# Antibody Fv design against a Roseateles glutaredoxin

## The starting design

The starting design is an antibody Fv, a paired heavy and light variable domain, and the model finds no reliable way to seat it on its target, a glutaredoxin from Roseateles. All structures and binding outcomes here come from a structure prediction model, and none has been measured in an experiment.

Target sequence: MNTFRKTWLPLIVVAALAWGAAWGLRSWQAADQASRLQAAVKPGDIVMLSSTTCYFCAKARSWLNAHAVPHRECFIETDAACLAQFQALQAQGTPTFVVRGRRVVGFDREAILAALEP

Starting design: VH: EVQLVESGGDLVKPGGSLKLSCAASGFTFSLAPMSWVRQTPDKRLEWVATISGLGGSTYYPDSVKGRFTISRDNAKNTLYLQMSSLKSEDSAMYYCARNESGNDKLFDYWGQGTLVTVSA VL: DIVMTQSPSSLTVTAGEKVTMSCTSSQSLFYKIADDNLLTWYQQKPGQPPKVLIYWESTRASGVPDRFTGSGSGTDFTLTISSVQAEDLAVYYCQNTLRRPPTFGGGTKLELK

Predicted starting complex, target first:
């Protein structure tokens, strides 16, 4: 057995393990957020004040639907009550979440979880 | 159809003041964050200012903070940029830009621009 | 501030060629909340304002032809034009859309032979 096995193989193995560990941690964090939201959210808890041309709103909708998180979405362009709530909260952009009456700026899953706490 | 039409660009001396206007149509103006972005003679693009849809929040880079003021009149569908203490470095084409409603750092529609020249 | 660096500063190519241009950021543009990179590409044709070409690294704006493709990760991004056409003559800018100040790259000018 040659210099390659003693020198390069350990480095390759360490690099592969580090990459796998980082990827695994990221996957666990995403699943953890989904599980915590699924466990905490009741119907009516989450309202997304949305816009019809909002890419972040589309991302949030997809994620919430994919993980079966109860929510209601309304569009500020077409729903007068939605616009009134958006203005009353002095919201700066979409999406704006109302989580048990608390405003959350953007689709911030950790902030939504925090707003669900008693 | 979205339209943004800038006006008010002029030749001014260093230390001077100038107010730019942007007439907006084709979208619900009060729901959109709006920005000014400038393009210098060397073709570099630089963000200048952003204002929220209702006008409650304004943002500036350090290069113009304290000298420029962004404002809007939602009743007139008009965006403004008040510039003071102008420097030669402020010479540029000034674009009015609409921001994406979910990301006010993204400029999803731009006007044709108005030229500002600052020289002695 | 996030520094955006584009290369090359100019390209001269023949119509129908595949073109690739690079954009790098001094900090990651990954936005964990959206699980996406907040990098935007703009196209500016001569005598016109910039127009959005690509959102979020890889999403084409409405009306943008399939020959335009955005790709990359974290700090290294690429715009590819699979078969360049005469109407693609422009300067292409990348932009950090993650944090203020929303900084632009210096641009890549595309010219035809």
């Amino acid at each position: 057995m040659n210099t390659f096995r003693k020198t390069w193989l350990p480095l390759i193995v360490v690099a592969a393990l580090a990459w796998g560990a980082a990827w695994g941690l990221r996957s666990w964090q995403a699943a953890d957020q989904a599980s915590r939201l699924q466990a905490a959210v009741k119907p009516g808890d989450i309202v997304m004040l949305s816009s019809t041309t909002c890419y972040f709103c589309a991302k949030a909708r997809s994620w919430l639907n994919a993980h079966a998180v109860p929510h209601r979405e309304c569009f500020i362009e077409t729903d007068a009550a939605c616009l009134a709530q958006f203005q009353a909260l002095q919201a700066q952009g979409t999406p704006t979440f109302v989580v048990r009456g608390r405003r959350v700026v953007g689709f911030d899953r950790e902030a939504i979880l925090a707003a669900l706490e008693p | 159809e979205v339209q943004l039409v800038e006006s008010g660009g002029d030749l001014v001396k260093p230390g001077g003041s100038l107010k730019l206007s942007c007439a907006a149509s084709g979208f619900t103006f009060s729901l959109a964050p709006m920005s000014w972005v400038r393009q210098t003679p060397d073709k570099r693009l630089e963000w200048v200012a952003t204002i929220s849809g209702l006008g409650g929040s304004t943002y500036y880079p350090d290069s113009v903070k304290g000298r420029f003021t962004i404002s809007r009149d939602n009743a007139k569908n008009t965006l403004y940029l008040q510039m003071s203490s102008l420097k030669s470095e402020d010479s540029a084409m000034y674009y009015c830009a609409r921001n994406e409603s979910g990301n006010d750092k993204l400029f999803d529609y731009w006007g044709q621009g108005t030229l500002v020249t600052v020289s002695a | 501030d996030i520094v955006m660096t584009q290369s090359p500063s100019s390209l001269t190519v023949t119509a129908g060629e595949k073109v690739t241009m690079s954009c790098t950021s001094s900090q990651s543009l990954f936005y964990k909340i959206a699980d996406d990179n907040l990098l935007t590409w703009y196209q500016q044709k001569p005598g016109q304002p910039p127009k959005v070409l690509i959102y979020w690294e890889s999403t084409r704006a409405s009306g943008v032809p399939d020959r335009f493709t955005g790709s990359g990760s974290g700090t290294d991004f690429t715009l590819t034009i699979s078969s360049v056409q005469a109407e693609d003559l422009a300067v292409y800018y990348c932009q950090n859309t993650l944090r203020r100040p929303p900084t632009f790259g210096g641009g890549t000018k595309l010219e035809l032979k």

Binder residues carry H: for the heavy chain or L: for the light chain, and residues without a prefix belong to the target. Numbering runs sequentially along each chain and follows no antibody scheme. Each candidate is built on the best design so far and compared with it.

## The light-chain loops

The first candidate, L:L38W, exchanges a leucine in CDR-L1 for the much larger tryptophan. It is predicted to bind more weakly and is dropped. Neither version has a dependable placement on the target, so no contact explains the difference.

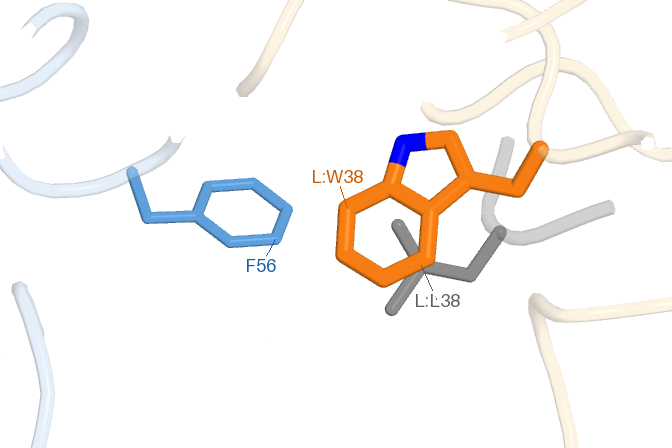
L:L38W beside target F56, with the old side chain in gray, the new one in orange and target residues in blue, as in all the close-ups. In every panel, a dashed line is a polar contact in that particular model; the description keeps to bonds found in a majority of the models.

L:K32S with L:L38D removes a positive charge from CDR-L1 and puts a negative one in place of the same leucine. Computed binding goes down, and the starting design stays. The pose is still unresolved, and the two effects cannot be separated, although both candidates that replace L:L38 fare worse.

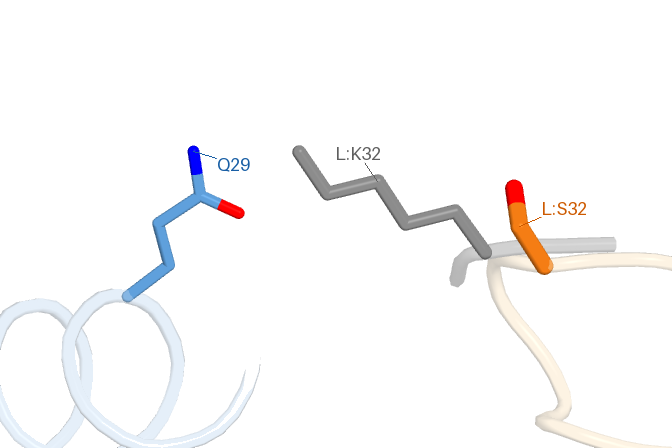
L:K32S, shown with target Q29.

The next candidate combines L:F30E and L:A34I in CDR-L1 with L:W56E in CDR-L2. The set is computed to be unfavorable and is not kept. Trading two aromatic rings for carboxylates removes a good deal of nonpolar surface, but without a credible complex that is only a possible cause.

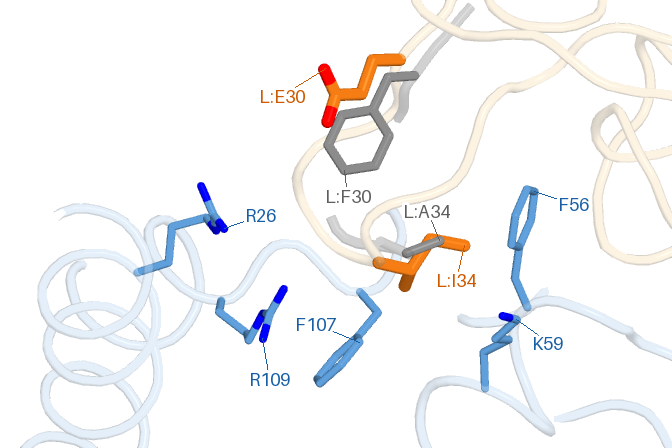
L:A34I and L:F30E, shown with target R26, F56, K59, F107 and R109.

## CDR-H3 and the middle of CDR-L1

H:S101E adds an acid to CDR-H3, while L:D35S takes one out of CDR-L1. Together they are predicted to diminish binding, so neither is retained. The Fv again lacks a settled position, which leaves the reason open.

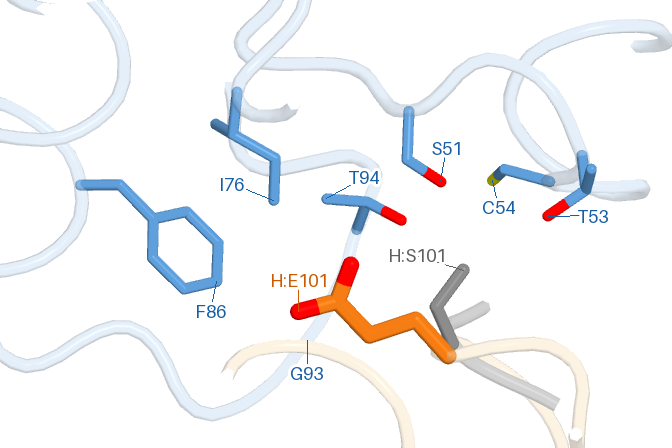
H:S101E, shown with target S51, T53, C54, I76, F86, G93 and T94.

L:I33K replaces a branched hydrophobic residue in CDR-L1 with a long, positively charged one. This candidate is predicted to bind more tightly and becomes the best design so far. The Fv now takes up a defined pose, in which L:K33 lies against target D108 and forms a salt bridge with it, while its backbone hydrogen-bonds to R109. Isoleucine cannot pair with an acid, so the added charge plausibly helps locate the loop on this polar patch.

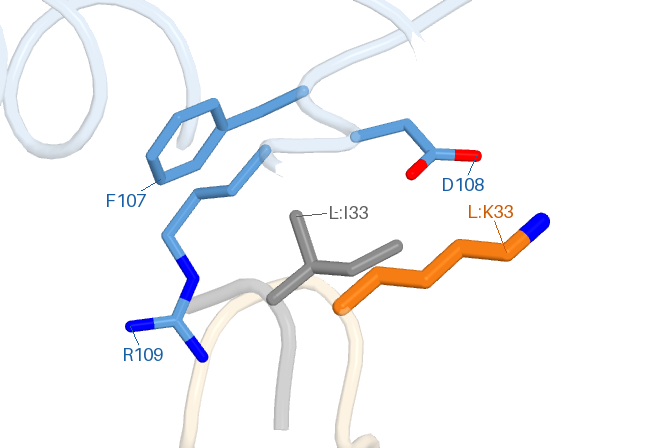
L:I33K, shown with target F107, D108 and R109.

## Around the target helix at Y55, F56 and K59

H:G55A in CDR-H2 comes with L:D36G in CDR-L1. Computed binding is about the same, and the pair is not adopted. Heavy position 55 makes no lasting contact as either residue. The glycine at light position 36 gives up the aspartate's packing and salt bridge with K59, and L:A34 loses touch with F107, but L:T59 gains a hydrogen bond to K59. That new partner for the lysine may offset the losses.

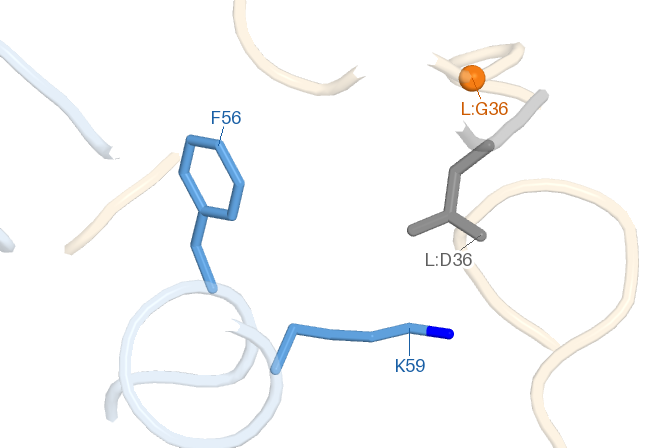
L:D36G, shown with target F56 and K59.

H:G102H puts a ring into CDR-H3, and L:W56I removes one from CDR-L2. Computed binding goes down, and both are discarded. Beforehand, H:G102 only grazes F56 and T94, while L:W56 rests against Y55, F56 and K59; afterwards the pose is no longer reliable. Isoleucine may be too small to cover what the tryptophan covers, or histidine may crowd a spot that suits glycine.

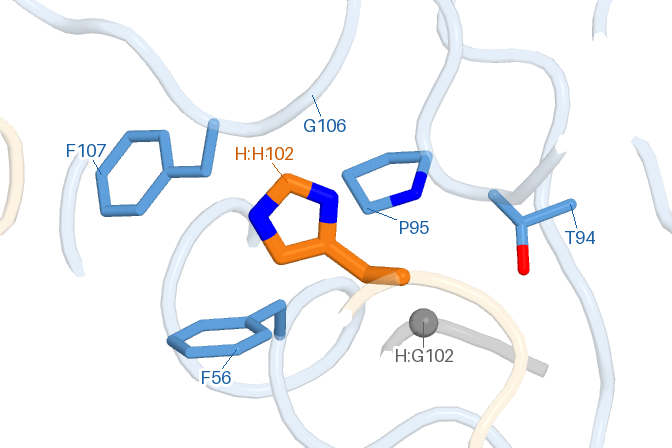
H:G102H, shown with target F56, T94, P95, G106 and F107.

Two conservative substitutions follow, H:L31I in CDR-H1 and H:E100D in CDR-H3. They are predicted to boost binding, and both carry forward. H:I31 contacts I76 and E77 just as the leucine does. H:D100 keeps the glutamate's packing with Y55 and its hydrogen bond to that residue's backbone, and adds contact with C54. Next door, H:S101 gains hydrogen bonds to the backbone of T53 through both its side chain and its main chain. The shorter acid may let CDR-H3 settle closer to the target, though neither substitution is tested alone.

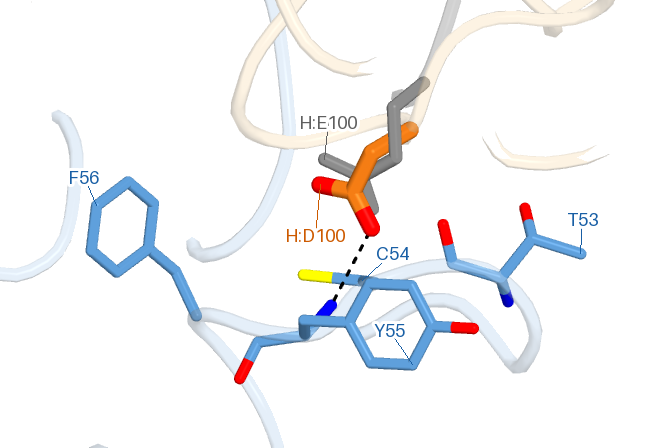
H:E100D, shown with target T53, C54, Y55 and F56.

## The surfaces facing target Y55 and D108

One candidate joins H:L106Y in CDR-H3, L:K33Q in CDR-L1 and L:Y55A in the light framework. It is predicted to bind about as tightly as the best design so far, which stays in place. H:L106 and L:Y55 both lie against target Y55, and neither replacement does. L:Q33 still touches D108 but lacks the salt bridge and the backbone bond to R109. The bonds from H:S101 to T53 and the contact of L:A34 with F107 also disappear, against one new hydrogen bond from L:D36 to Y55. The contacts do not explain why so many losses cost so little.

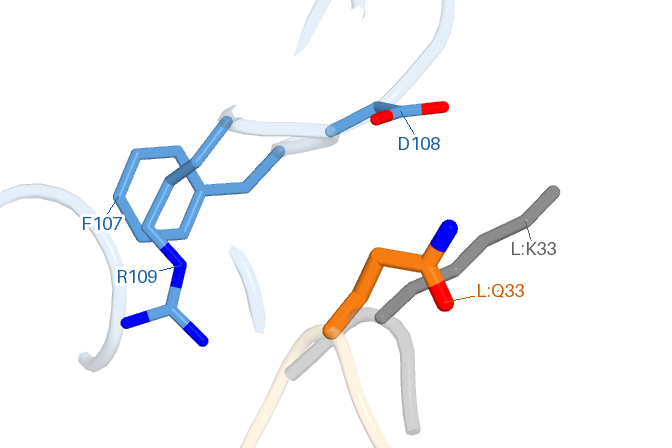
L:K33Q, shown with target F107, D108 and R109.

H:R98Y in CDR-H3 and L:K33Y each turn a basic residue into tyrosine. This candidate is predicted to bind far more weakly and is rejected. The model can no longer place the Fv with confidence, whereas previously H:R98 sits against T53 and L:K33 engages D108 and R109. Since the glutamine candidate tolerates losing the charge at light position 33, the missing salt bridge is unlikely to be the whole cause. A rigid ring there, the loss of the arginine, or both may be responsible.

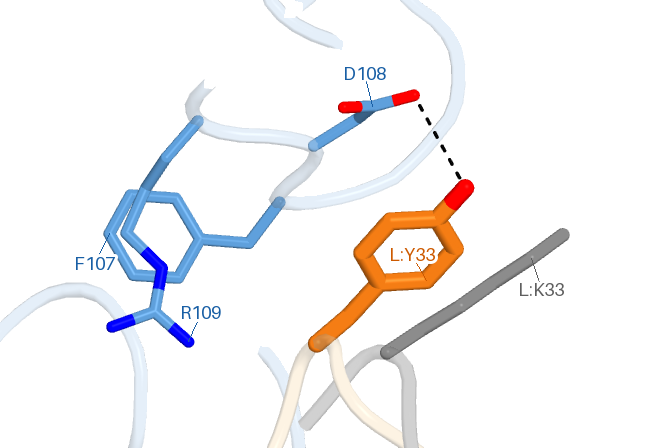
L:K33Y, shown with target F107, D108 and R109.

## CDR-H3 and the target loops near T53 and T94

H:D108Y places an aromatic residue near the end of CDR-H3. It is computed to be unfavorable, so the aspartate stays. H:D108 only brushes T53 and Y55, and the tyrosine holds no steady contact at all. H:R98 gains a hydrogen bond to T53 and L:T59 meets Y55, but H:S101 loses its bonds to T53 and L:K33 its backbone bond to R109. These scattered changes suggest that the ring shifts how the Fv sits.

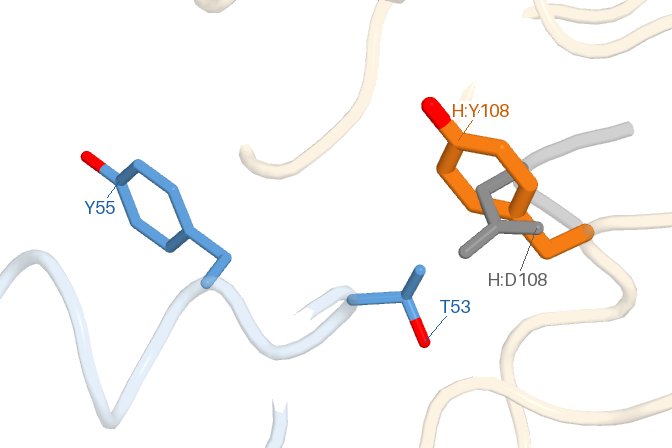
H:D108Y, shown with target T53 and Y55.

H:S101T and H:D108T in CDR-H3 are combined with L:T97S in CDR-L3. Computed binding goes up, and all three enter the best design so far. Like the serine, H:T101 hydrogen-bonds to S51 and pairs backbone to backbone with T94. It adds packing with S51 and a side-chain hydrogen bond to T94, although the bonds to T53 are absent in this model. H:T108 now rests against Y55, and light position 97 stays clear of the target throughout. L:A34 gains a backbone hydrogen bond to K59, while L:K33 loses its backbone pairing with R109. Threonine offers a hydroxyl and a methyl in little space, which may suit both heavy-chain sites, but the credit belongs to the set.

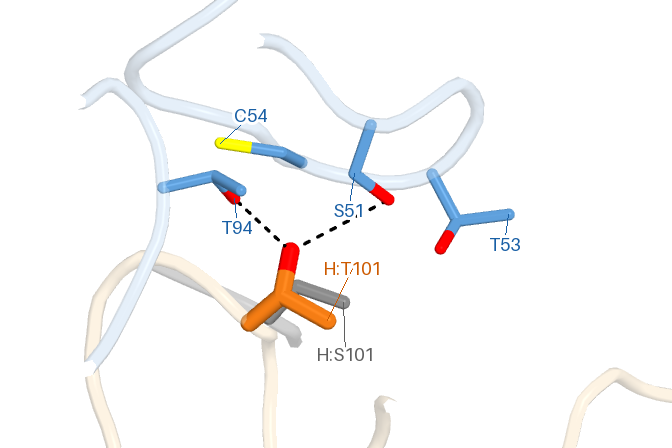
H:S101T, shown with target S51, T53, C54 and T94.

H:T108W tries the largest side chain at heavy position 108. It is predicted to diminish binding sharply, and the threonine is kept. The tryptophan fails to keep the threonine's contact with Y55, and H:L106 comes away from that tyrosine too. Together with the result for H:D108Y, this suggests that the site accommodates small residues much better than aromatic rings.

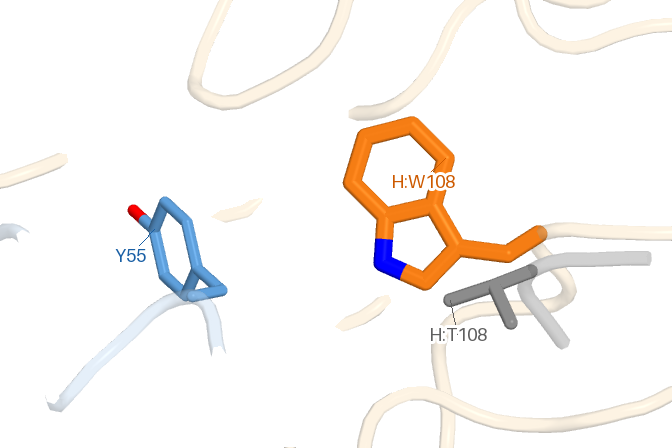
H:T108W, shown with target Y55.

## CDR-L1 at target K59

L:D36E lengthens an acidic side chain by one methylene group. The substitution is computed to be favorable and is kept. At this stage the aspartate has only a salt bridge with K59. The glutamate preserves it and also lies against the lysine, while L:A34 loses its backbone hydrogen bond to K59. The extra reach probably gives a better fit, since charge is unchanged and the earlier candidate with glycine here holds level without it.

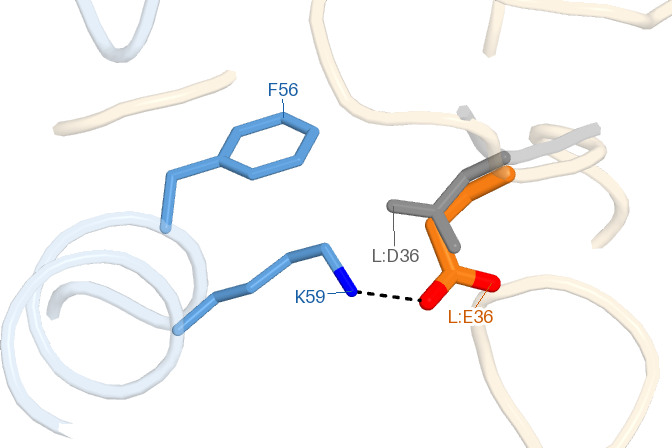
L:D36E, shown with target F56 and K59.

## The final design

The best design overall carries H:L31I, H:E100D, H:S101T, H:D108T, L:I33K, L:D36E and L:T97S. It is predicted to bind far more tightly than the start, with moderate confidence in the modelled interface.

Final design: VH: EVQLVESGGDLVKPGGSLKLSCAASGFTFSIAPMSWVRQTPDKRLEWVATISGLGGSTYYPDSVKGRFTISRDNAKNTLYLQMSSLKSEDSAMYYCARNDTGNDKLFTYWGQGTLVTVSA VL: DIVMTQSPSSLTVTAGEKVTMSCTSSQSLFYKKADENLLTWYQQKPGQPPKVLIYWESTRASGVPDRFTGSGSGTDFTLTISSVQAEDLAVYYCQNSLRRPPTFGGGTKLELK

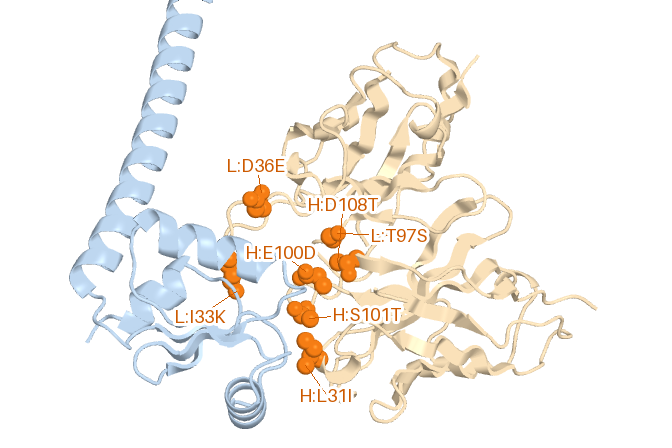
The whole final complex, with the target in pale blue, the binder in pale orange and the side chains that differ from the start as orange spheres.

## What this target wants from a binder

The predictions favor nonpolar cover over the helix that carries Y55 and F56. In the final model, H:L106, H:T108, L:Y55 and L:W56 meet target Y55, while L:Y31, L:A34, L:L38 and L:W56 meet F56. Further along the interface, H:I31 lies against I76 and E77.

In CDR-H3, they favor short polar side chains. H:D100 hydrogen-bonds to the backbone of Y55, and H:T101 bonds to S51, T94 and, once again in the final model, the backbone of T53. H:R98 sits against T53 beside them.

In CDR-L1, they favor complementary charges with enough reach: lysine at position 33 for D108 and glutamate at 36 for K59, each supported by a single substitution. L:D35 also pairs with R26, and the backbones of L:K32 and L:K33 bond to R109.

The clearest things to avoid are aromatic residues at heavy position 108 and tryptophan at light position 38. Replacing L:W56, enlarging H:G102, putting an acid at heavy 101, and placing tyrosine at heavy 98 or light 33 also accompany weaker predicted binding, though only in combination with other substitutions.